Student: The target is a DUF3887 domain-containing protein from Deinococcus wulumuqiensis, possibly just one domain of it: MAGLALAGCAPRASQTQAALPVTPLGEPEYRALIAPFSEDLQALGVQVERASVYRYTGTAPDAFAQATREFYQRYPGFCPLQGGFFAAENRPVFLTLAARGTEIRGFVYDQAERPRLPFAYFEGRSRETLGPAVCPPREGR

The starting binder is a nanobody, numbered sequentially along its chain: QVQLVESGGGLVQPGRSLRLSCAASGYHSGFLYMAWYRQAPGKQRELVASITIVGSTNYADSVKGRFTISRDNGKNTVYLQMNSLKPEDTAVYYCNVGGGSYWGQGTQVTVSS

Folding the sequences together gives this model.
Amino acid sequence: MAGLALAGCAPRASQTQAALPVTPLGEPEYRALIAPFSEDLQALGVQVERASVYRYTGTAPDAFAQATREFYQRYPGFCPLQGGFFAAENRPVFLTLAARGTEIRGFVYDQAERPRLPFAYFEGRSRETLGPAVCPPREGR
Amino acid sequence: QVQLVESGGGLVQPGRSLRLSCAASGYHSGFLYMAWYRQAPGKQRELVASITIVGSTNYADSVKGRFTISRDNGKNTVYLQMNSLKPEDTAVYYCNVGGGSYWGQGTQVTVSS
């Protein structure tokens, strides 16, 4: 599972869609993306353990929509939990979470750092199973 | 299983105030995101205000300075204080929690002389 996500290599074209063109980014860019949500995540009982951070290098005008679709397809056994926009005045940042038991997967997208268009997928754990007891299947379970 | 109970809507005169409440049950943890949306007849549902689990807020321009969102995390409850109401605030107001995952049935607010 680790590395699957991985650096610079978003989901495969084997599902009839091309891999996203990305450049891997590092810890400073991760900190800029996720740090604004650290207190919110801690209040929810979520600890982030690992992240992969990328810059979109393609030419599609809808990089956010493409990265979001990749997130939902990347973790087929995970139940969508909750998300939202955390808007500062000039900084619309999208954060969403999915879970399998106490395993957490997250997605963050911040368009404010042009031309870099950075986004991240992250992995972590929660202290408790979050959300309702039953989740609708995403993969025909 | 998750239930949202909205209250506080009604008919009021322009310039008056209302306070909406929405209590969430059937969910074990807090919600990262709680919000109020509204929908007027013939229009799309629009965000009115949102608040995060640590209290960071966002408002639609049309209500900024007049409406205040707040929450009580111990009760999983979100509030909307609506001051200086105008006829254009007339709508069904919906509670939303979990970033679009859970919606209330709505409460009518009518601002009319």

Where does it sit?

Tutor: The target site includes a helical patch around Asp40 and Leu44, a strand from Pro80 to Gly83, the loop after it containing Phe86, and another loop from Thr129 to Pro136. All structures and binding outcomes here come from computation, not laboratory measurement. Each step changes the baseline, meaning the best design so far.

Student: Take p.Tyr33Met in CDR1, where the tyrosine rests against target Gly84. Which is predicted to bind more tightly, variant or baseline?

Tutor: The variant, which becomes the baseline. Met33 lies against target Phe86 instead, and a flexible, nonpolar side chain plausibly suits that aromatic ring.

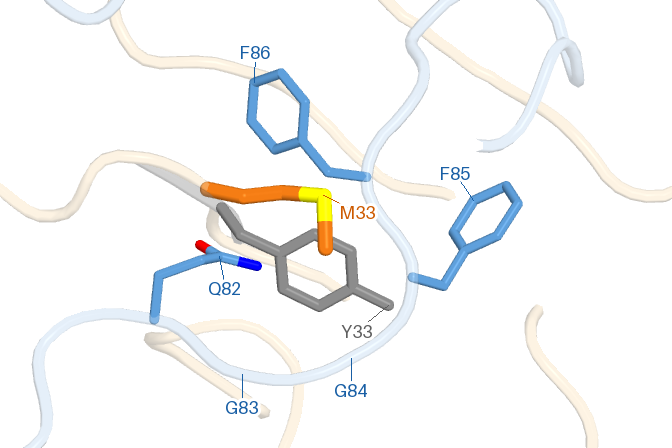
The change p.Tyr33Met near target Gly84 and Phe86, with the old side chain gray, the new one orange and target residues blue. Only one of the repeated predictions is pictured each time, with dashes for its possible hydrogen bonds; the discussion ignores those that don't recur across predictions.

Student: In p.Leu32Ile/p.Thr57Arg/p.Asn58Gln, CDR1's Leu32 contacts target Asp40, Leu44, Gln82 and Phe86. In CDR2, Thr57 grazes target Glu89, and Asn58 grazes Phe85, Ala87 and Glu89. Is predicted binding increased, decreased or unchanged?

Tutor: Decreased. Ile32 trades target Gln82 for Leu97, Arg57 finds no stable partner, and Gln58 hydrogen-bonds to the target's Ala87 backbone. This step alone cannot separate their effects.

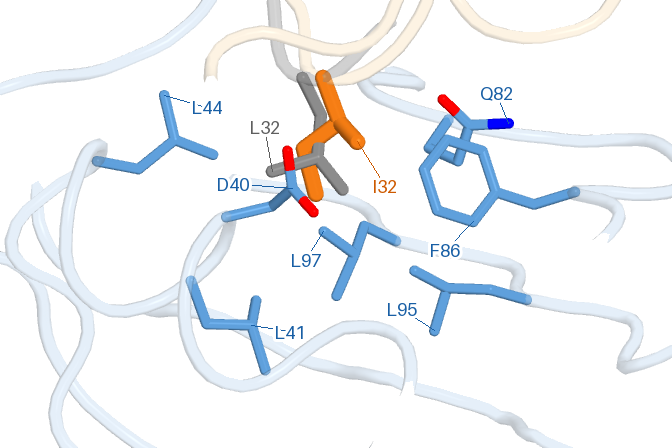
The change p.Leu32Ile among target Asp40, Leu44, Gln82, Phe86 and Leu97.

Student: What is the expected outcome of p.Asn58Leu, replacing that lightly engaged asparagine alone?

Tutor: Probably diminished binding. Leu58 only skims target Ala87 and Glu89, so it may put a greasy group beside a charge without burying it.

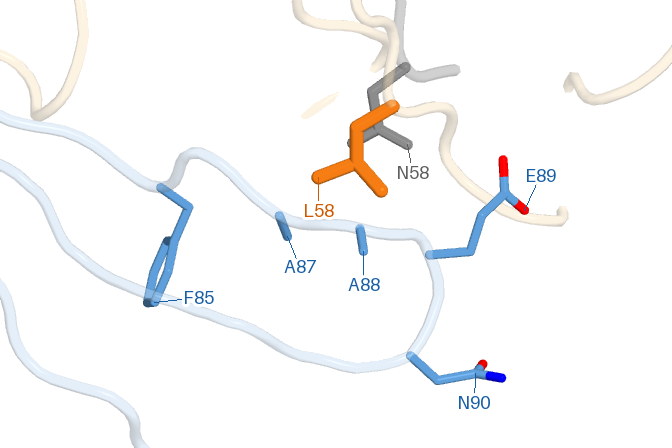
The change p.Asn58Leu near target Phe85, Ala87 and Glu89.

Student: Consider p.His28Thr/p.Ile53Lys/p.Asn58Thr. CDR1's His28 lies against target Thr129 and Leu130 and shares a backbone hydrogen bond with Gly131. CDR2's Ile53 covers target Asp40, Ala43 and Leu44. Which way does predicted affinity move?

Tutor: Downward. Thr28 has no lasting contact, and Lys53 keeps a backbone bond to target Asp40 but stops packing against it. Thr58 gains contact with target Ala87. Either loss could contribute.

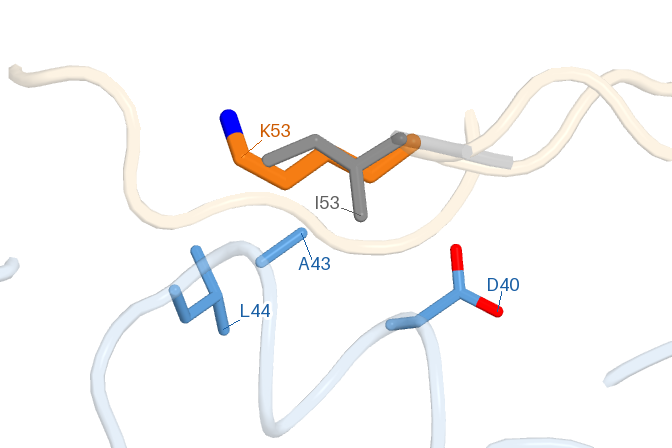
The change p.Ile53Lys beside target Asp40, Ala43 and Leu44.

Student: For p.Gly26Tyr/p.Asn58Trp/p.Ser101Ala, CDR1's Gly26 brushes target Pro132 and Ala133, while CDR3's Ser101 brushes Pro80 through Gly83. Does the prediction favor variant or baseline?

Tutor: The baseline, by far. The variant has no reliable placement on the target. Two new large rings might crowd the interface edges, but there are no contacts to confirm that.

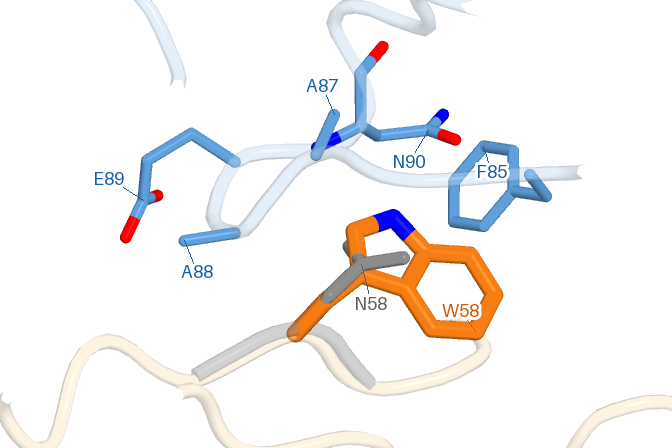
The change p.Asn58Trp, overlaid on the baseline pose, near target Phe85, Ala87 and Glu89.

Student: In p.His28Lys/p.Ser29Tyr/p.Met33Tyr, His28 holds the target's Gly131 loop, Ser29 lightly meets target Leu44, Thr129 and Leu130, and Met33 contacts Phe86. How would you classify predicted binding?

Tutor: Greatly decreased, and the binder shifts position. Lys28 keeps the backbone bond but loses histidine's packing, while Tyr29 meets target Leu130 and Tyr33 meets Phe86. Undoing the earlier methionine gain may be part of the cost.

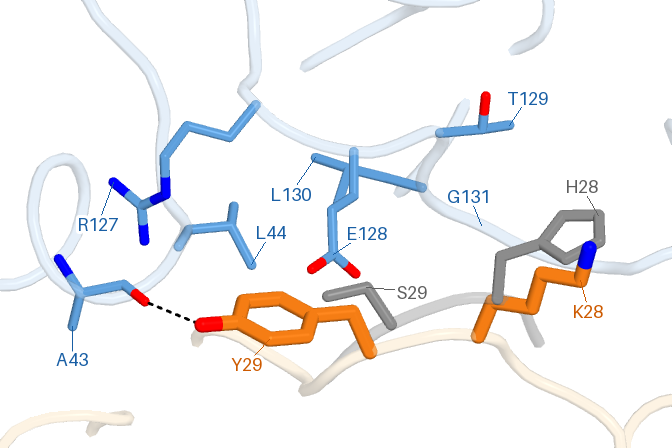
The changes p.His28Lys/p.Ser29Tyr near target Leu44, Thr129, Leu130 and Gly131.

Student: What should I expect from p.His28Asn/p.Gly30Asn/p.Met33Leu? Two positions are familiar, and CDR1's Gly30 just reaches target Leu44.

Tutor: Probably unchanged binding, so the baseline stays. Asn28 packs against target Leu130 and Gly131, keeps the backbone bond and adds another hydrogen bond to Gly131. Asn30's backbone bonds to target Gln82, and Leu33 covers Gly84 and Phe86. The replacements seem to preserve the old roles.

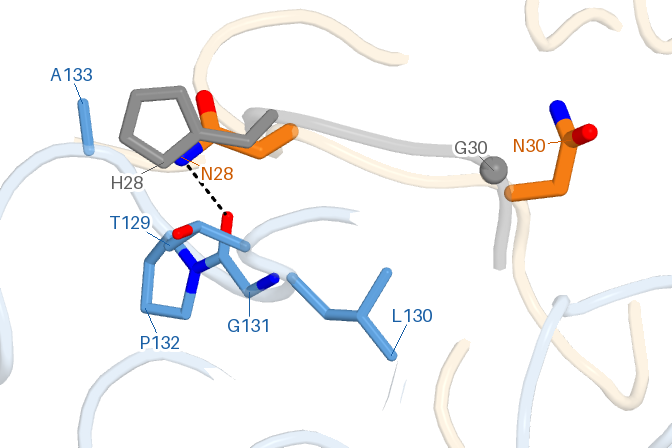
The changes p.His28Asn/p.Gly30Asn, with target Thr129, Leu130 and Gly131.

Student: Try p.Tyr27Phe/p.Thr52Asp/p.Gly98Tyr. CDR1's Tyr27 lies on target Gly131 and Pro132. CDR2's Thr52 hydrogen-bonds to target Asp40 and contacts Phe86, and CDR3's Gly98 pairs backbones with target Gly83. Where does predicted affinity go?

Tutor: Sharply downward, with no dependable binding arrangement. Asp52 could repel target Asp40, and Tyr98 could obstruct the backbone pairing, though neither is isolated here.

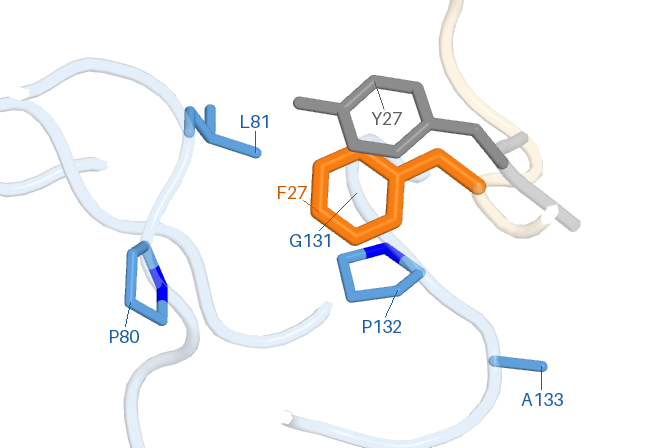
The change p.Tyr27Phe, overlaid on the baseline pose, near target Leu81, Gly131 and Pro132.

Student: Compare p.Leu32Ile alone with the baseline, whose leucine contacts target Asp40, Leu44, Gln82 and Phe86. Which is modelled as tighter?

Tutor: The baseline. Ile32 again exchanges target Gln82 for Leu97, and a new bond from the binder's Met33 backbone to Gln82 does not compensate. Both residues are hydrophobic, so shape probably matters: isoleucine branches closer to the backbone.

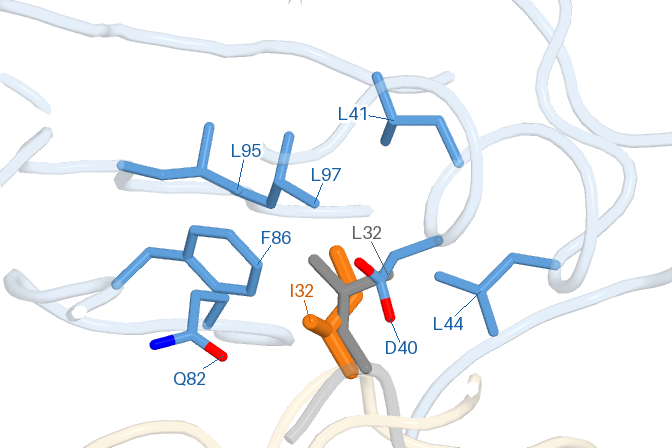
The change p.Leu32Ile, with target Asp40, Leu44, Gln82, Phe86 and Leu97.

Student: With p.Gly30Arg, replacing the glycine at the edge of target Leu44, does predicted binding increase, decrease or hold?

Tutor: It decreases greatly, and no convincing complex emerges. Glycine's faint contact doesn't explain that. Perhaps this version of CDR1 cannot adjust to arginine.

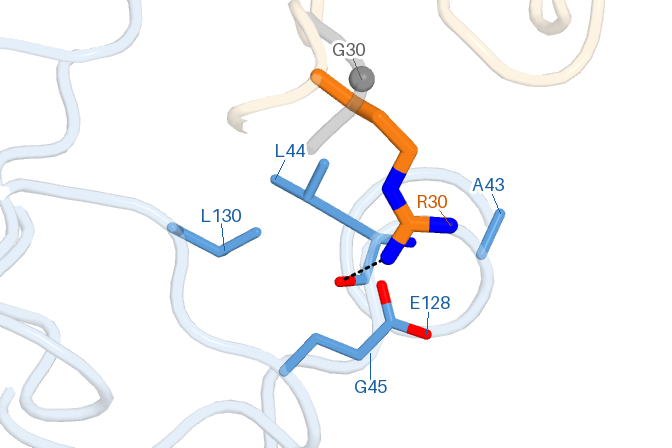
The change p.Gly30Arg near target Ala43, Leu44 and Leu130.

Student: What is expected of p.Tyr27Ile/p.Ser29Asn/p.Val54Met? Tyr27 and Ser29 face the target's Gly131 loop. CDR2's Val54 contacts target Glu39 and Asp40, with a backbone bond to the latter.

Tutor: Probably diminished binding. Met54 adds target Ala43, but Ile27 and Asn29 only skim the loop. Binder His28 loses its backbone bond, and Leu32 loses target Phe86. The tyrosine ring may help seat CDR1, although three changes blur the cause.

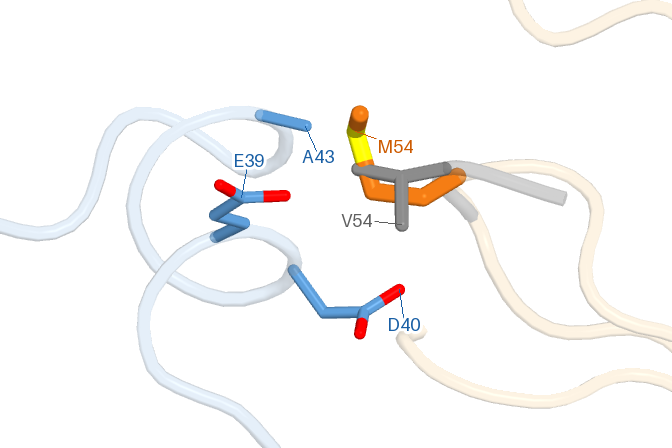
The change p.Val54Met beside target Glu39, Asp40 and Ala43.

Student: In CDR3, p.Gly99Gln replaces a glycine loosely bordering target Gln82 through Phe85. Which direction is predicted for affinity?

Tutor: Downward. Gln99 reaches target Phe85, but binder Gly98 loses its backbone bond to Gly83, and Ile53 and Val54 lose theirs to Asp40. A side chain here may disturb CDR3's close approach.

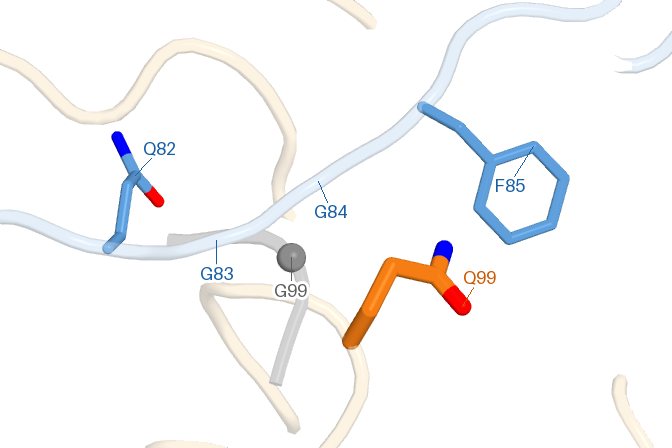
The change p.Gly99Gln beside target Gln82 through Phe85.

Student: Now p.Thr52Glu, where threonine bonds to target Asp40 and touches Phe86. Is variant or baseline predicted to hold more tightly?

Tutor: The baseline, by a wide margin; the variant finds no trustworthy pose. As with aspartate, a negative charge replaces a hydroxyl beside the target's carboxylate, so repulsion and a lost hydrogen bond are likely reasons.

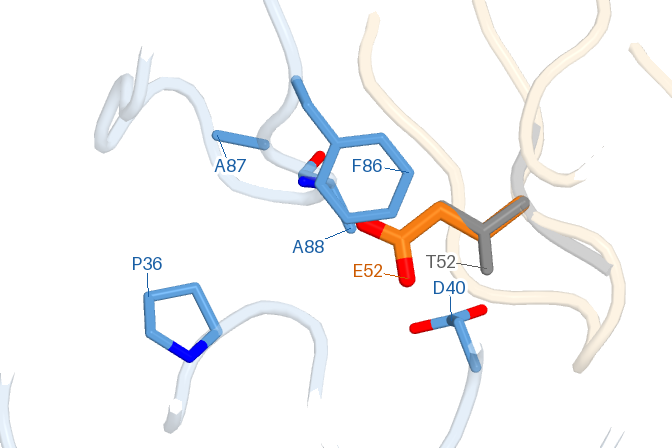
The change p.Thr52Glu, overlaid on the baseline pose, near target Asp40 and Phe86.

Student: Classify the predicted effect of p.Ser50Thr/p.Val54Ile/p.Ser56Ala in CDR2. Ser50 grazes target Ala87, Val54 rests on Glu39 and Asp40, and Ser56 has no regular partner.

Tutor: Essentially unchanged, so the baseline stays. Each replacement repeats its predecessor's contact pattern, suggesting room for conservative changes here.

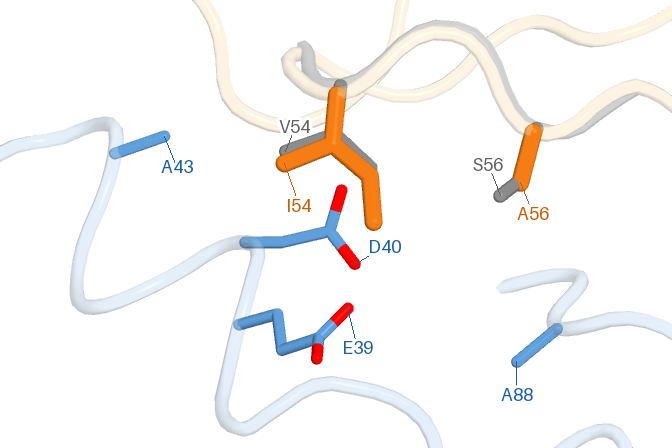
The changes p.Val54Ile/p.Ser56Ala, with target Glu39, Asp40 and Ala43.

Student: What outcome is expected for p.His28Asp, given histidine's contacts with target Thr129, Leu130 and Gly131?

Tutor: Probably much weaker binding, with no credible placement. Similarly sized asparagine was tolerated in combination, so the charge is suspect. Aspartate also cannot donate a side-chain hydrogen bond to the target's backbone.

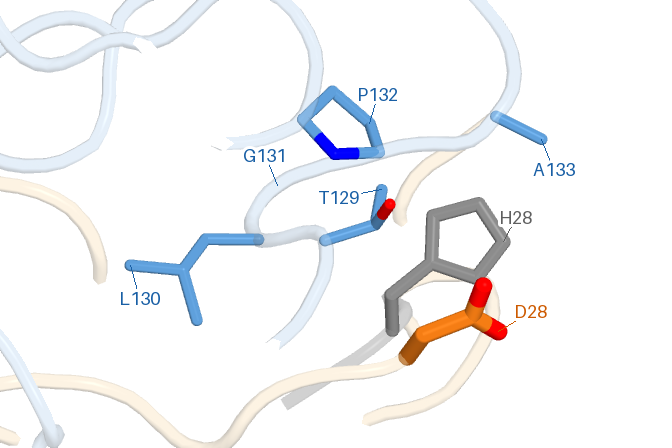
The change p.His28Asp, overlaid on the baseline pose, near target Thr129, Leu130 and Gly131.

Student: In p.Ser29Gly/p.Gly30Arg/p.Gly100Asn, Ser29 and Gly30 have their light contacts around target Leu44, and CDR3's Gly100 brushes target Gly83 and Glu139. Which way does predicted affinity shift?

Tutor: Upward, making this the baseline. Asn100 packs against target Gly83 and pairs backbones with it, and binder Tyr102 gains Pro80. Gly29 and Arg30 remain peripheral, while Ile53 and Val54 lose their backbone bonds to target Asp40. Arg30 alone fared badly, so context matters: Gly29 may loosen CDR1, or the added CDR3 contacts may compensate.

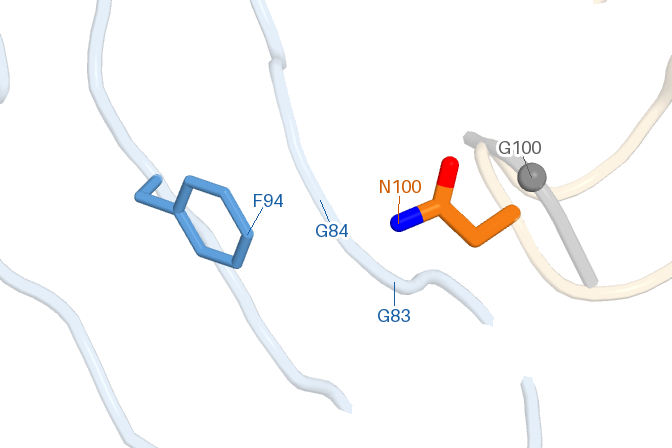
The change p.Gly100Asn near target Gly83, Gly84 and Phe94.

Student: Take p.His28Thr/p.Gly29Ser/p.Asn100Gly. His28 grips the target's Gly131 loop, Gly29 skims Thr129 and Leu130, and Asn100 holds Gly83. Which design does the prediction favor?

Tutor: The baseline, by far. Thr28 and Ser29 hydrogen-bond to the target's Gly131 backbone, and the backbone bonds to Asp40 return. But His28's packing and backbone pairing vanish, Gly100 disengages, and binder Tyr27 and Tyr102 lose target Leu81 and Pro80, respectively. This fits Arg30 needing its companion changes, though losing histidine could also explain it.

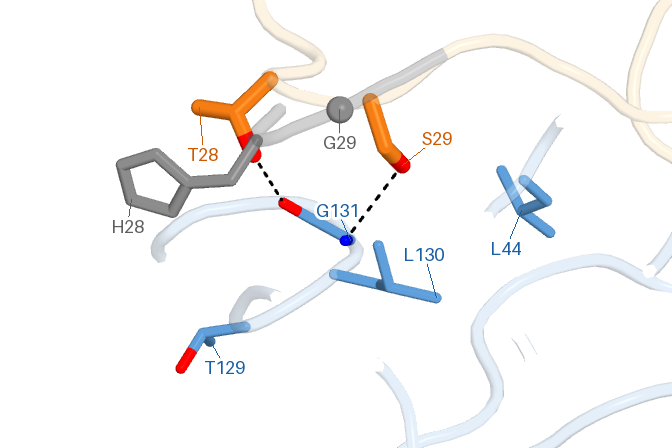
The changes p.His28Thr/p.Gly29Ser near target Leu44, Thr129, Leu130 and Gly131.

Student: Which design is best overall?

Tutor: The one carrying p.Ser29Gly/p.Gly30Arg/p.Tyr33Met/p.Gly100Asn, with a confidently modelled interface and far better predicted binding than the start: QVQLVESGGGLVQPGRSLRLSCAASGYHGRFLMMAWYRQAPGKQRELVASITIVGSTNYADSVKGRFTISRDNGKNTVYLQMNSLKPEDTAVYYCNVGGNSYWGQGTQVTVSS

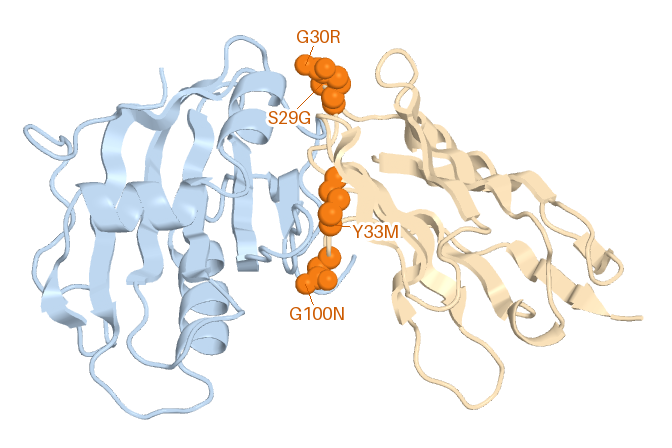
The final complex, with the target pale blue, the binder pale orange and side chains differing from the start as orange spheres.

Student: What does this target want from a binder?

Tutor: The predictions favor a nonpolar center: binder Leu32 between target Leu44, Gln82 and Phe86, Met33 against Phe86, and Ile53 and Val54 on the helix. Leucine at 33 and isoleucine at 54 seem tolerated in combination. Binder position 52 suits a small, neutral hydrogen-bond donor such as threonine facing target Asp40.

On one flank, they favor Tyr27's ring against target Pro132, and His28, or perhaps asparagine, combining packing with a backbone bond to Gly131. On the other, binder Gly98 and Asn100 pair with the target's Gly83 backbone, Gly99 stays small, and Tyr102 meets Pro80.

They disfavor acidic residues at binder positions 28 and 52, isoleucine at 32, leucine at 58 and glutamine at 99. Arg30 is favored only in the company of Gly29 and Asn100, so those three are best carried together.